Side-chain swaps in a nanobody against a DUF2524 family protein

The target is a DUF2524 family protein from Bacillaceae, or possibly one domain of it: MTHQMEFLHEQLNNARLAVERNQQNDTGYSEAQQYIKLAEEALNEIMQSNDKEDNKEIQRATDLLRLLEETNQATT

The starting binder is a nanobody (VHH) of 122 residues: QVQLVESGGGSVQPGESLRLSCQASGRSISNYIMAWYRQAPGKQRELVARIYTNGNAKYGDSAWGRFTISRDNTRNTVYLQMTSLNVEDTAVYYCNGIKLEPNPYEGFSEYWGRGTQVTVSS

Backbone model:
Amino acid sequence: MTHQMEFLHEQLNNARLAVERNQQNDTGYSEAQQYIKLAEEALNEIMQSNDKEDNKEIQRATDLLRLLEETNQATT
Amino acid sequence: QVQLVESGGGSVQPGESLRLSCQASGRSISNYIMAWYRQAPGKQRELVARIYTNGNAKYGDSAWGRFTISRDNTRNTVYLQMTSLNVEDTAVYYCNGIKLEPNPYEGFSEYWGRGTQVTVSS
Repeated sequence: MTHQMEFLHEQLNNARLAVERNQQNDTGYSEAQQYIKLAEEALNEIMQSNDKEDNKEIQRATDLLRLLEETNQATT
Repeated sequence: QVQLVESGGGSVQPGESLRLSCQASGRSISNYIMAWYRQAPGKQRELVARIYTNGNAKYGDSAWGRFTISRDNTRNTVYLQMTSLNVEDTAVYYCNGIKLEPNPYEGFSEYWGRGTQVTVSS
């Protein structure tokens, strides 16, 4: 697990928590968007390194980001 | 693990209505994002409607304001009310559930029902 993959998962977890707060009380939209953006940037950097060993984790992260963005947009 | 079972499918004529049900068992769906998808022969599976844990809904283009997704967490059930059906709505309809996992390395878990056939023919 590279340092970039660890950073990506940290941002994904932060985004998940903010999305869940936004679903509950409408207070996490901007925070979730910030973490989603950080996760997207980290994912893009990992993809540019051409590290094909992480293809399955990259796909899972991509799917999770899409889900988090859709969920966050639906909760405001 | 949650198990999802769809019901309410059948054959109807254009313009008629159907109500699909998705009964969940094994786990409460109160913290699941639930959805209906459909797949017509020769086509890719497409989103029909999604309902989030707070009750807000998102609809795919195919629904066009004719379909309504709803959930009843006390009955552990999700519904799809379909009205003004036409021949192009003929498909297998699938119930879907997604749970965001607390462990970031697990991401989310996704569950599918076996589907229920809806046939609209004149």

The site is mostly helical. The binder's CDR3 loop lies against target L64, L67 and L68 and reaches H9, N13 and R16, while CDR2 meets target Q23, E70, T71 and A74. Residues are numbered sequentially along each chain, not by an antibody scheme. All structures and outcomes here are computed rather than measured, so real binding may differ. Each design is built on and compared with the baseline, the best design so far.

The first design combines R50L in CDR2 with P102M in CDR3, which is expected to leave the binder holding the target less tightly. In the baseline, R50 forms a salt bridge with target E70, and the backbone of P102 hydrogen-bonds to target R16. Leucine cannot replace that charge pairing, a plausible cost, but the variant cannot be placed reliably and neither swap is tested alone.

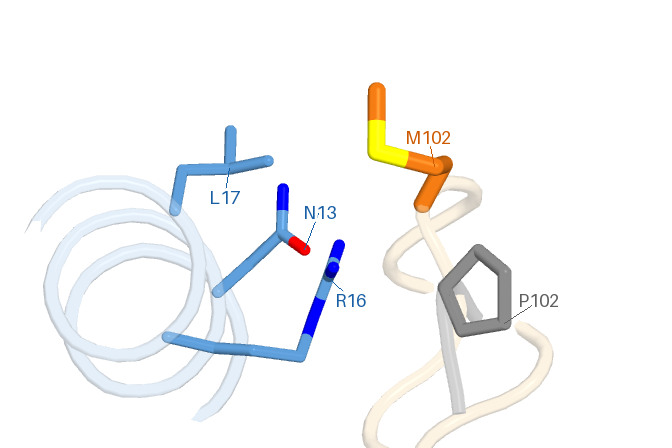
P102M beside target N13, R16 and L17, with the old side chain in gray, the new one in orange and target residues in blue. Only one of the repeated predictions is pictured each time, with dashes for its possible hydrogen bonds; a bond that most other predictions lack is treated as absent in the text.

Carrying Y52F in CDR2 and P104S in CDR3, the binder is predicted to interact more weakly than the baseline. Y52 rests on target T71 and A74, and P104 on target H9 and N13. The swaps remove a hydroxyl from one and a rigid ring from the other, but without a dependable pose it is unclear which matters.

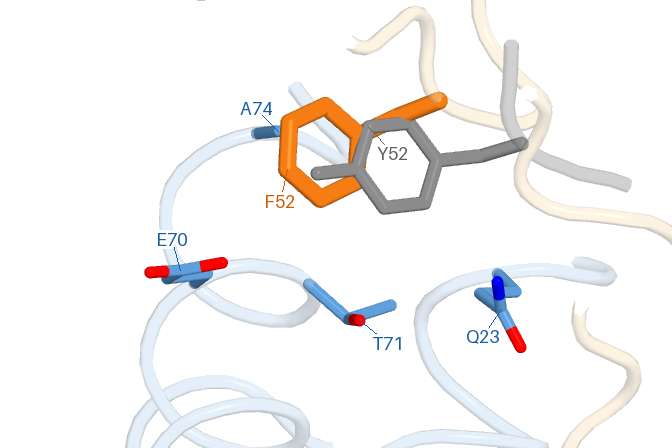
Y52F with target Q23, E70, T71 and A74.

After T53P in CDR2, the binder is predicted to bind much tighter. Threonine hydrogen-bonds to target Q23, whereas proline packs against it. Other binder residues gain too: N54 makes a backbone hydrogen bond to target Q23, N56 settles against target A74, and I33 in CDR1 meets target L67. Proline may favor a loop shape that seats these residues better. T53P joins the baseline.

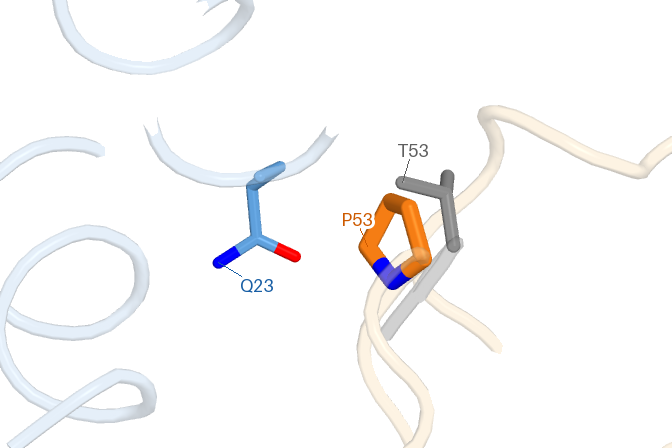
T53P next to target Q23.

Together, P102G and G107Y in CDR3 are expected to loosen the binder's hold. G107 only grazes target L64, while tyrosine hydrogen-bonds to target H9 and E57 and also lies against L12, R60, A61 and L64. However, G102 lacks the backbone bond to target R16, and binder I33, L100 and P104 lose target T71, L68 and N13, respectively. The new contacts seem to come at the expense of existing ones.

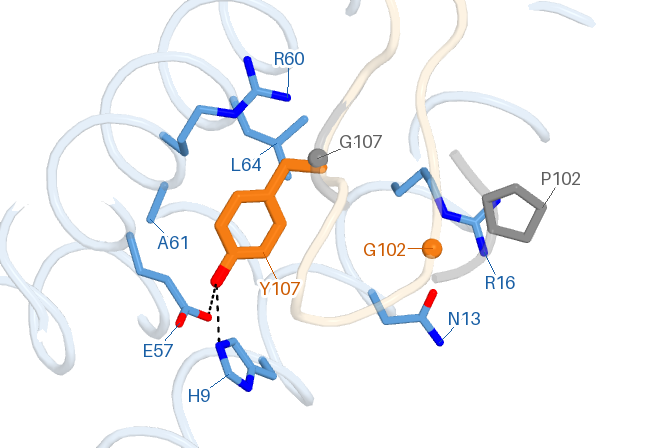
G107Y and P102G among target H9, R16, E57, R60 and L64.

With P104Q, the modelled interaction is far weaker than the baseline's. Proline sits against target H9 and N13, but glutamine finds no lasting partner. The backbone bonds from binder E101 and P102 to target R16 also disappear, as does the packing of P53 on target Q23, despite some new packing on target R16 and R60. The proline at 104 may both fit the helix surface and hold CDR3 in shape.

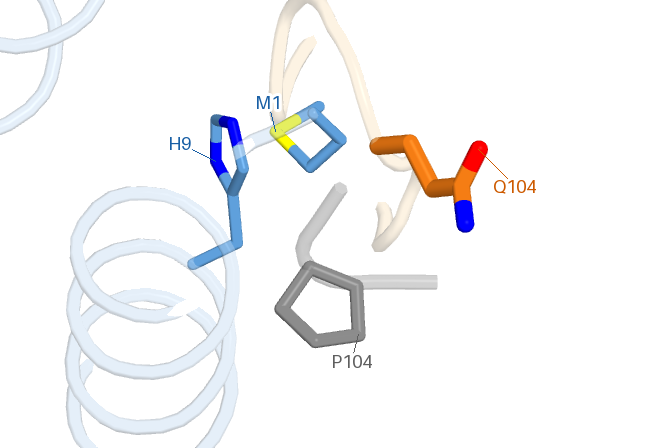
P104Q near target M1 and H9, with the old binder laid onto the new pose.

After L100E and F108S in CDR3, the binder is predicted to bind much more loosely. L100 contacts target R16, L67 and L68, and F108 covers target D63, L64 and L67. No trustworthy pose emerges, but a charged glutamate and a small polar serine would be poor partners for this leucine patch.

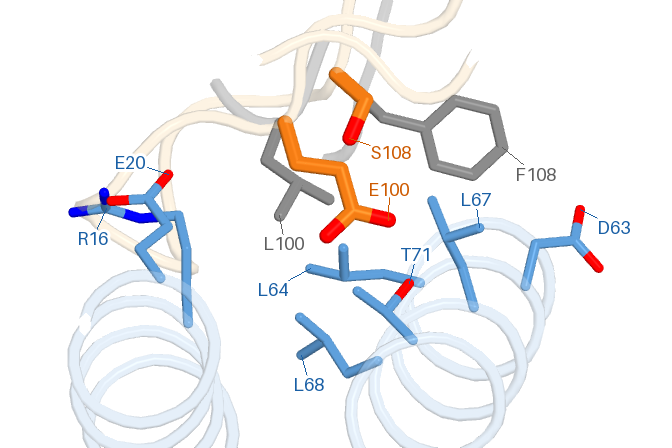
L100E and F108S laid onto the earlier design's pose, near target R16, D63, L64, L67 and L68.

Swapping in Y105L and F108H, both in CDR3, leaves the binder with a far looser modelled grip. Y105 touches target M1 and H9; leucine keeps H9 and adds a backbone hydrogen bond to target R60. Histidine at 108 retains target D63 and L67 but gives up L64, and binder I33 and L100 lose contacts as well. A smaller, more polar ring may cover the leucines poorly, though either swap could contribute.

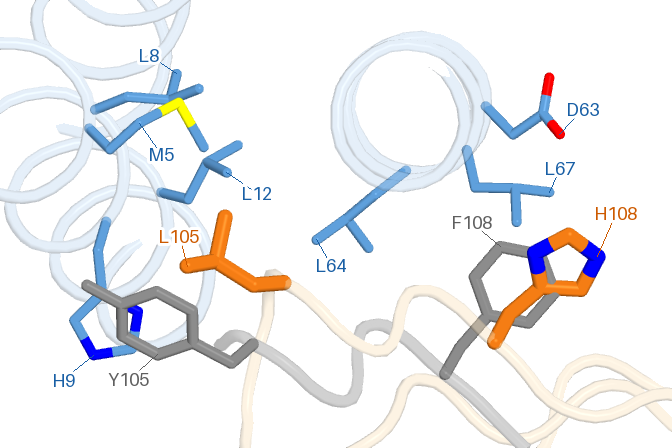
Y105L and F108H with target H9, D63, L64 and L67.

Carrying N54D in CDR2 and Y105F, the binder is expected to interact much more weakly than the baseline. F105 leaves target M1 and spreads over M5, L8, H9, L12, E57 and A61. D54 gains a hydrogen bond to target T75 but loses the backbone bond to target Q23, while binder I33 and L100 slip off target T71 and L68, respectively. The new charge may unsettle CDR2, but this pair cannot establish that.

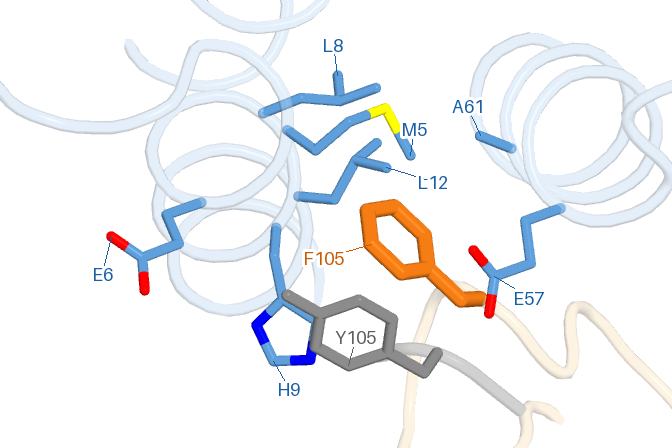
Y105F among target M5, L8, H9, L12, E57 and A61.

After Y105W alone, the binder is predicted to bind more loosely. Tryptophan keeps target H9 and trades target M1 for M5 and E57. These contacts do not explain the decline, although the bulkier ring may fit less comfortably.

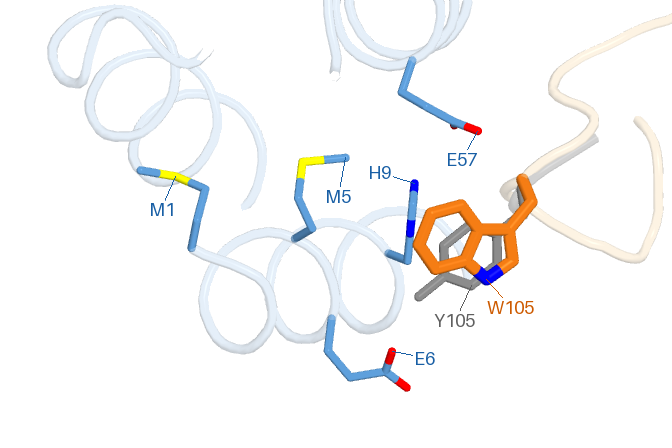
Y105W beside target M1, M5, H9 and E57.

P102E with Y105L is expected to leave the binder attached less tightly. E102 preserves the backbone bond to target R16, and L105 keeps tyrosine's contacts with target M1 and H9 while adding a backbone bond to target R60. Nothing in these contacts accounts for the loss.

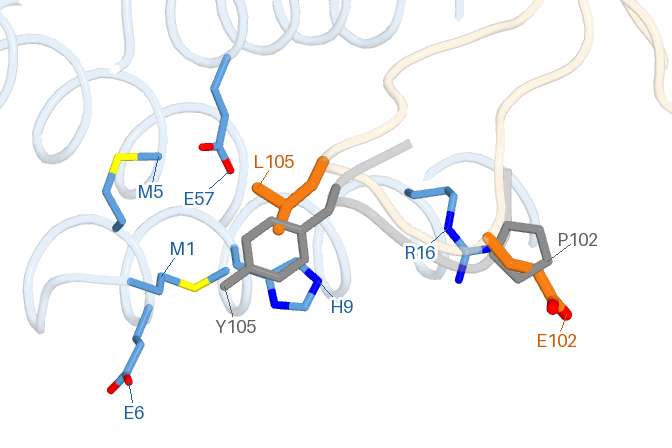
Y105L and P102E with target M1, H9 and R16.

With Y105W and F108M, the predicted interaction is far weaker than the baseline's. The variant has no reliable placement, so the fate of the old contacts, from target M1 and H9 to the leucine patch, is unknown. Y105W alone costs less, suggesting that flexible methionine is a poor substitute for the flat ring of F108.

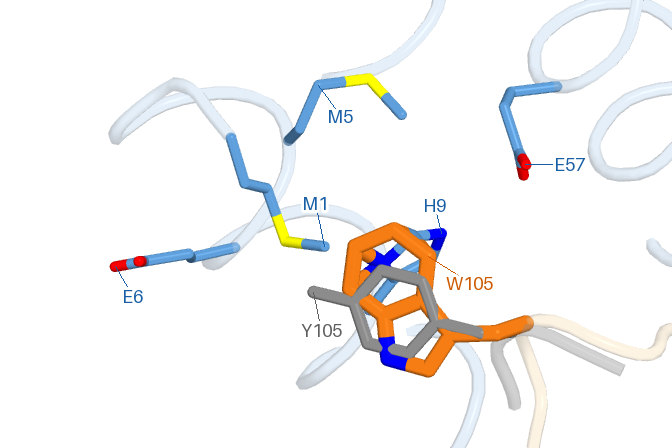
Y105W near target M1, M5, E6, H9 and E57.

After L100F and Y105F, the binder is predicted to bind tighter. F100 keeps leucine's contacts with target R16, L67 and L68 and extends to L64 and T71. F105, lacking tyrosine's hydroxyl, leaves target M1 and nestles among M5, L8, H9, L12 and E57. Binder N103 gains a hydrogen bond to target H9, and P104 reaches target L12. Both rings appear to suit these largely nonpolar surfaces, but neither can take sole credit, and Y105F fares badly when paired with N54D. Both swaps join T53P in the baseline.

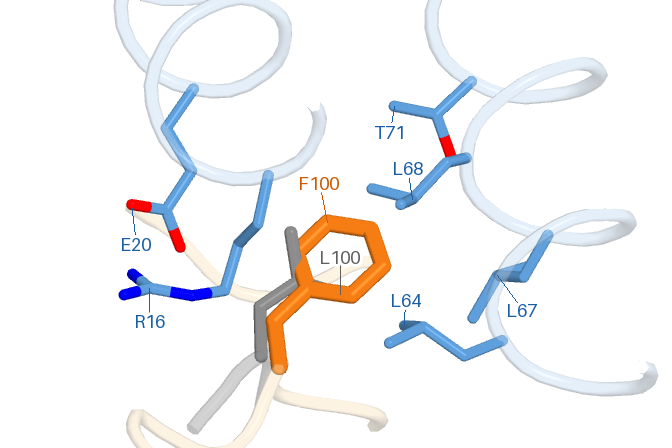
L100F against target R16, L64, L67, L68 and T71.

N103P in CDR3 is expected to leave the binder holding on much less tightly. Proline touches target N13 but cannot supply asparagine's hydrogen bond to target H9, and neighboring P104 loses its packing on target H9, L12 and N13. Consecutive prolines may bend the loop away from the helix, so stiffening that helps at one position need not help at another.

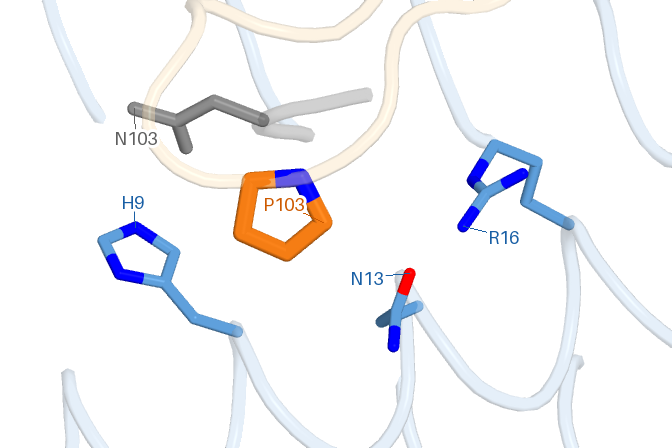
N103P with target H9, N13 and R16.

Carrying I98W and F100M in CDR3, the binder forms a much weaker computed interaction than the baseline. I98 only brushes target L67, whereas F100 spans the leucine patch. Tryptophan may crowd the interface and methionine may cover less of it, but there is no dependable structure to check either idea.

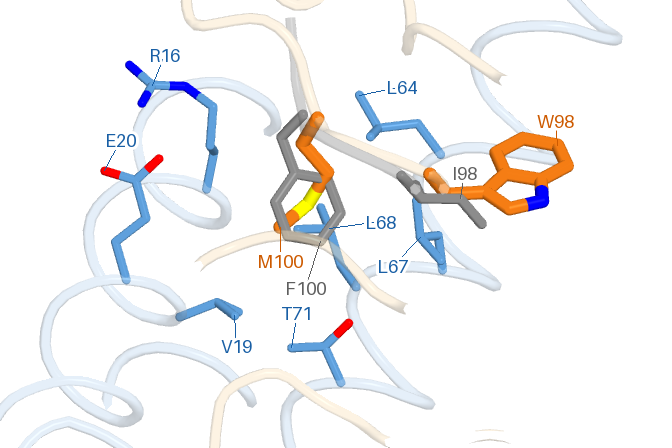
F100M and I98W near target R16, L64, L67, L68 and T71.

After P53Q, the binder is expected to bind about as before. Glutamine packs against target Q23, as proline does, and adds a backbone hydrogen bond to it. Proline's ring therefore seems dispensable here, and packing on target Q23, which the original threonine lacks, may be the useful shared feature. The baseline keeps P53.

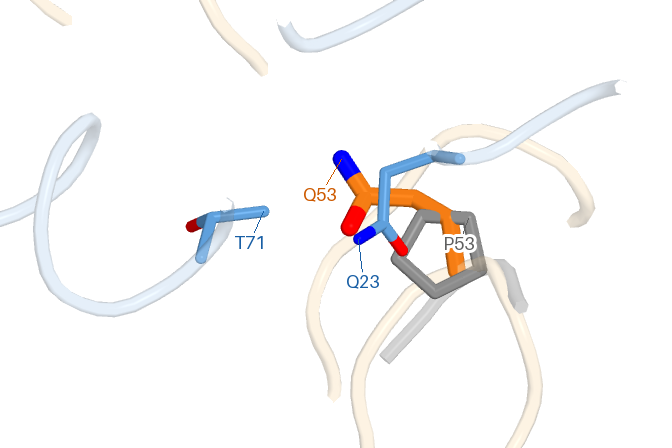
P53Q beside target Q23 and T71.

G107Y on its own is predicted to leave the binder holding the target less tightly. Where glycine skims target R60 and L64, tyrosine again packs widely and hydrogen-bonds to target H9 and E57. Yet binder N103 loses its own bond to target H9, and I33 comes away from target L67 and T71. A side chain can look well placed while apparently displacing contacts that are worth more.

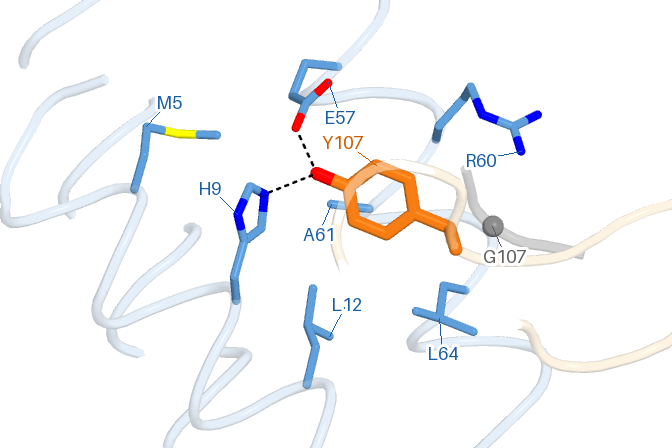
G107Y among target H9, L12, E57, R60, A61 and L64.

With G107N, the interaction is predicted to be far weaker than the baseline's. Asparagine presses against target R60 and L64, which glycine hardly reaches, but binder N103 again loses target H9, and P104 loses target L12 and N13. Two different side chains disrupt the same bond, suggesting that the loop needs glycine's small size or backbone freedom.

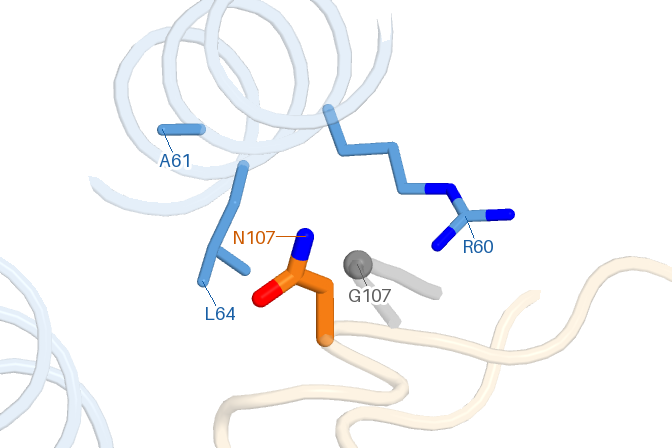
G107N next to target R60, A61 and L64.

After E106N and S109T in CDR3, modelled binding stays about the same. Position 106 has only a glancing contact with target R60 in either form, and neither serine nor threonine at 109 engages the target steadily. That loose involvement may explain their tolerance. Neither swap is kept.

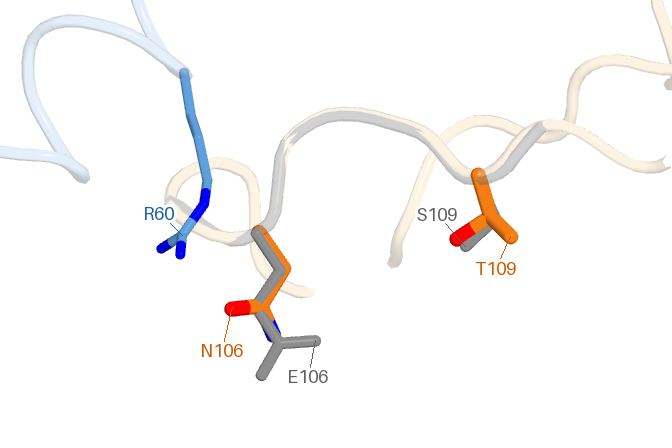
E106N and S109T with target R60.

P102E alone is expected to leave the binder holding the target about as tightly. Glutamate only grazes target N13 and R16, and proline's backbone bond to target R16 is lost, so that bond seems nonessential in this baseline. The result also points to Y105L as the liability in their earlier pairing, although the baseline has since changed. P102 stays.

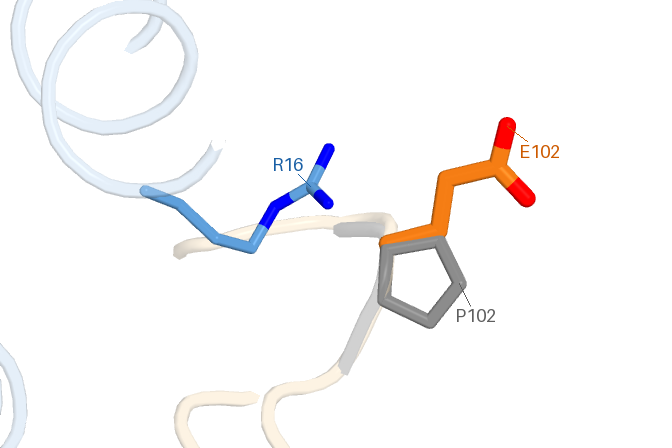
P102E beside target R16.

The best design overall carries T53P, L100F and Y105F, and is predicted to bind far more tightly than the start, with a confidently modelled interface: QVQLVESGGGSVQPGESLRLSCQASGRSISNYIMAWYRQAPGKQRELVARIYPNGNAKYGDSAWGRFTISRDNTRNTVYLQMTSLNVEDTAVYYCNGIKFEPNPFEGFSEYWGRGTQVTVSS

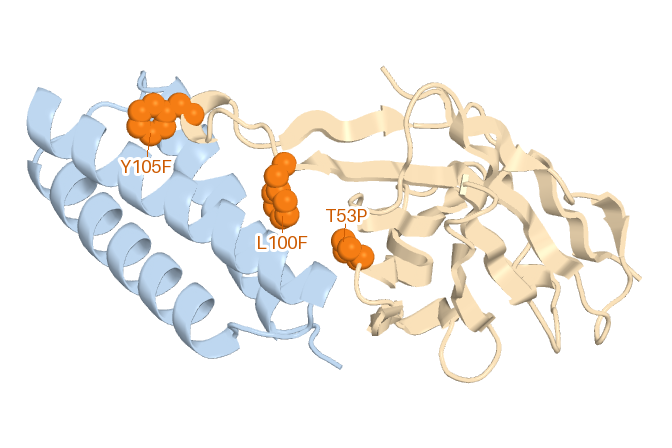
The whole final complex, with the target in pale blue, the binder in pale orange and the side chains from T53P, L100F and Y105F as orange spheres.

For this target, the predictions favor nonpolar rings over two helical patches. Binder F100 and F108, assisted by I33, cover the patch around target L64, L67, L68 and T71, while F105 fits among target M5, L8, H9 and L12. The phenylalanines at 100 and 105 are supported as a pair. Within the same loop, the predictions favor N103 for its hydrogen bond to target H9, proline at 104 against the helix, and glycine at 107. In CDR2 they favor proline or glutamine at 53 to pack on target Q23, with Y52, N54 and N56 holding the target's end from T71 to T76.

Binder positions 102, 106 and 109 tolerate some change, without predicted gain. The swaps to avoid are proline at 103, glutamine at 104, tryptophan at 105 and larger residues at 107. Paired swaps also caution against polar residues or methionine at 100 and 108, leucine at 105, aspartate at 54 and removing the charge at 50. Throughout, added contacts are favored only when the rest of the interface stays in place.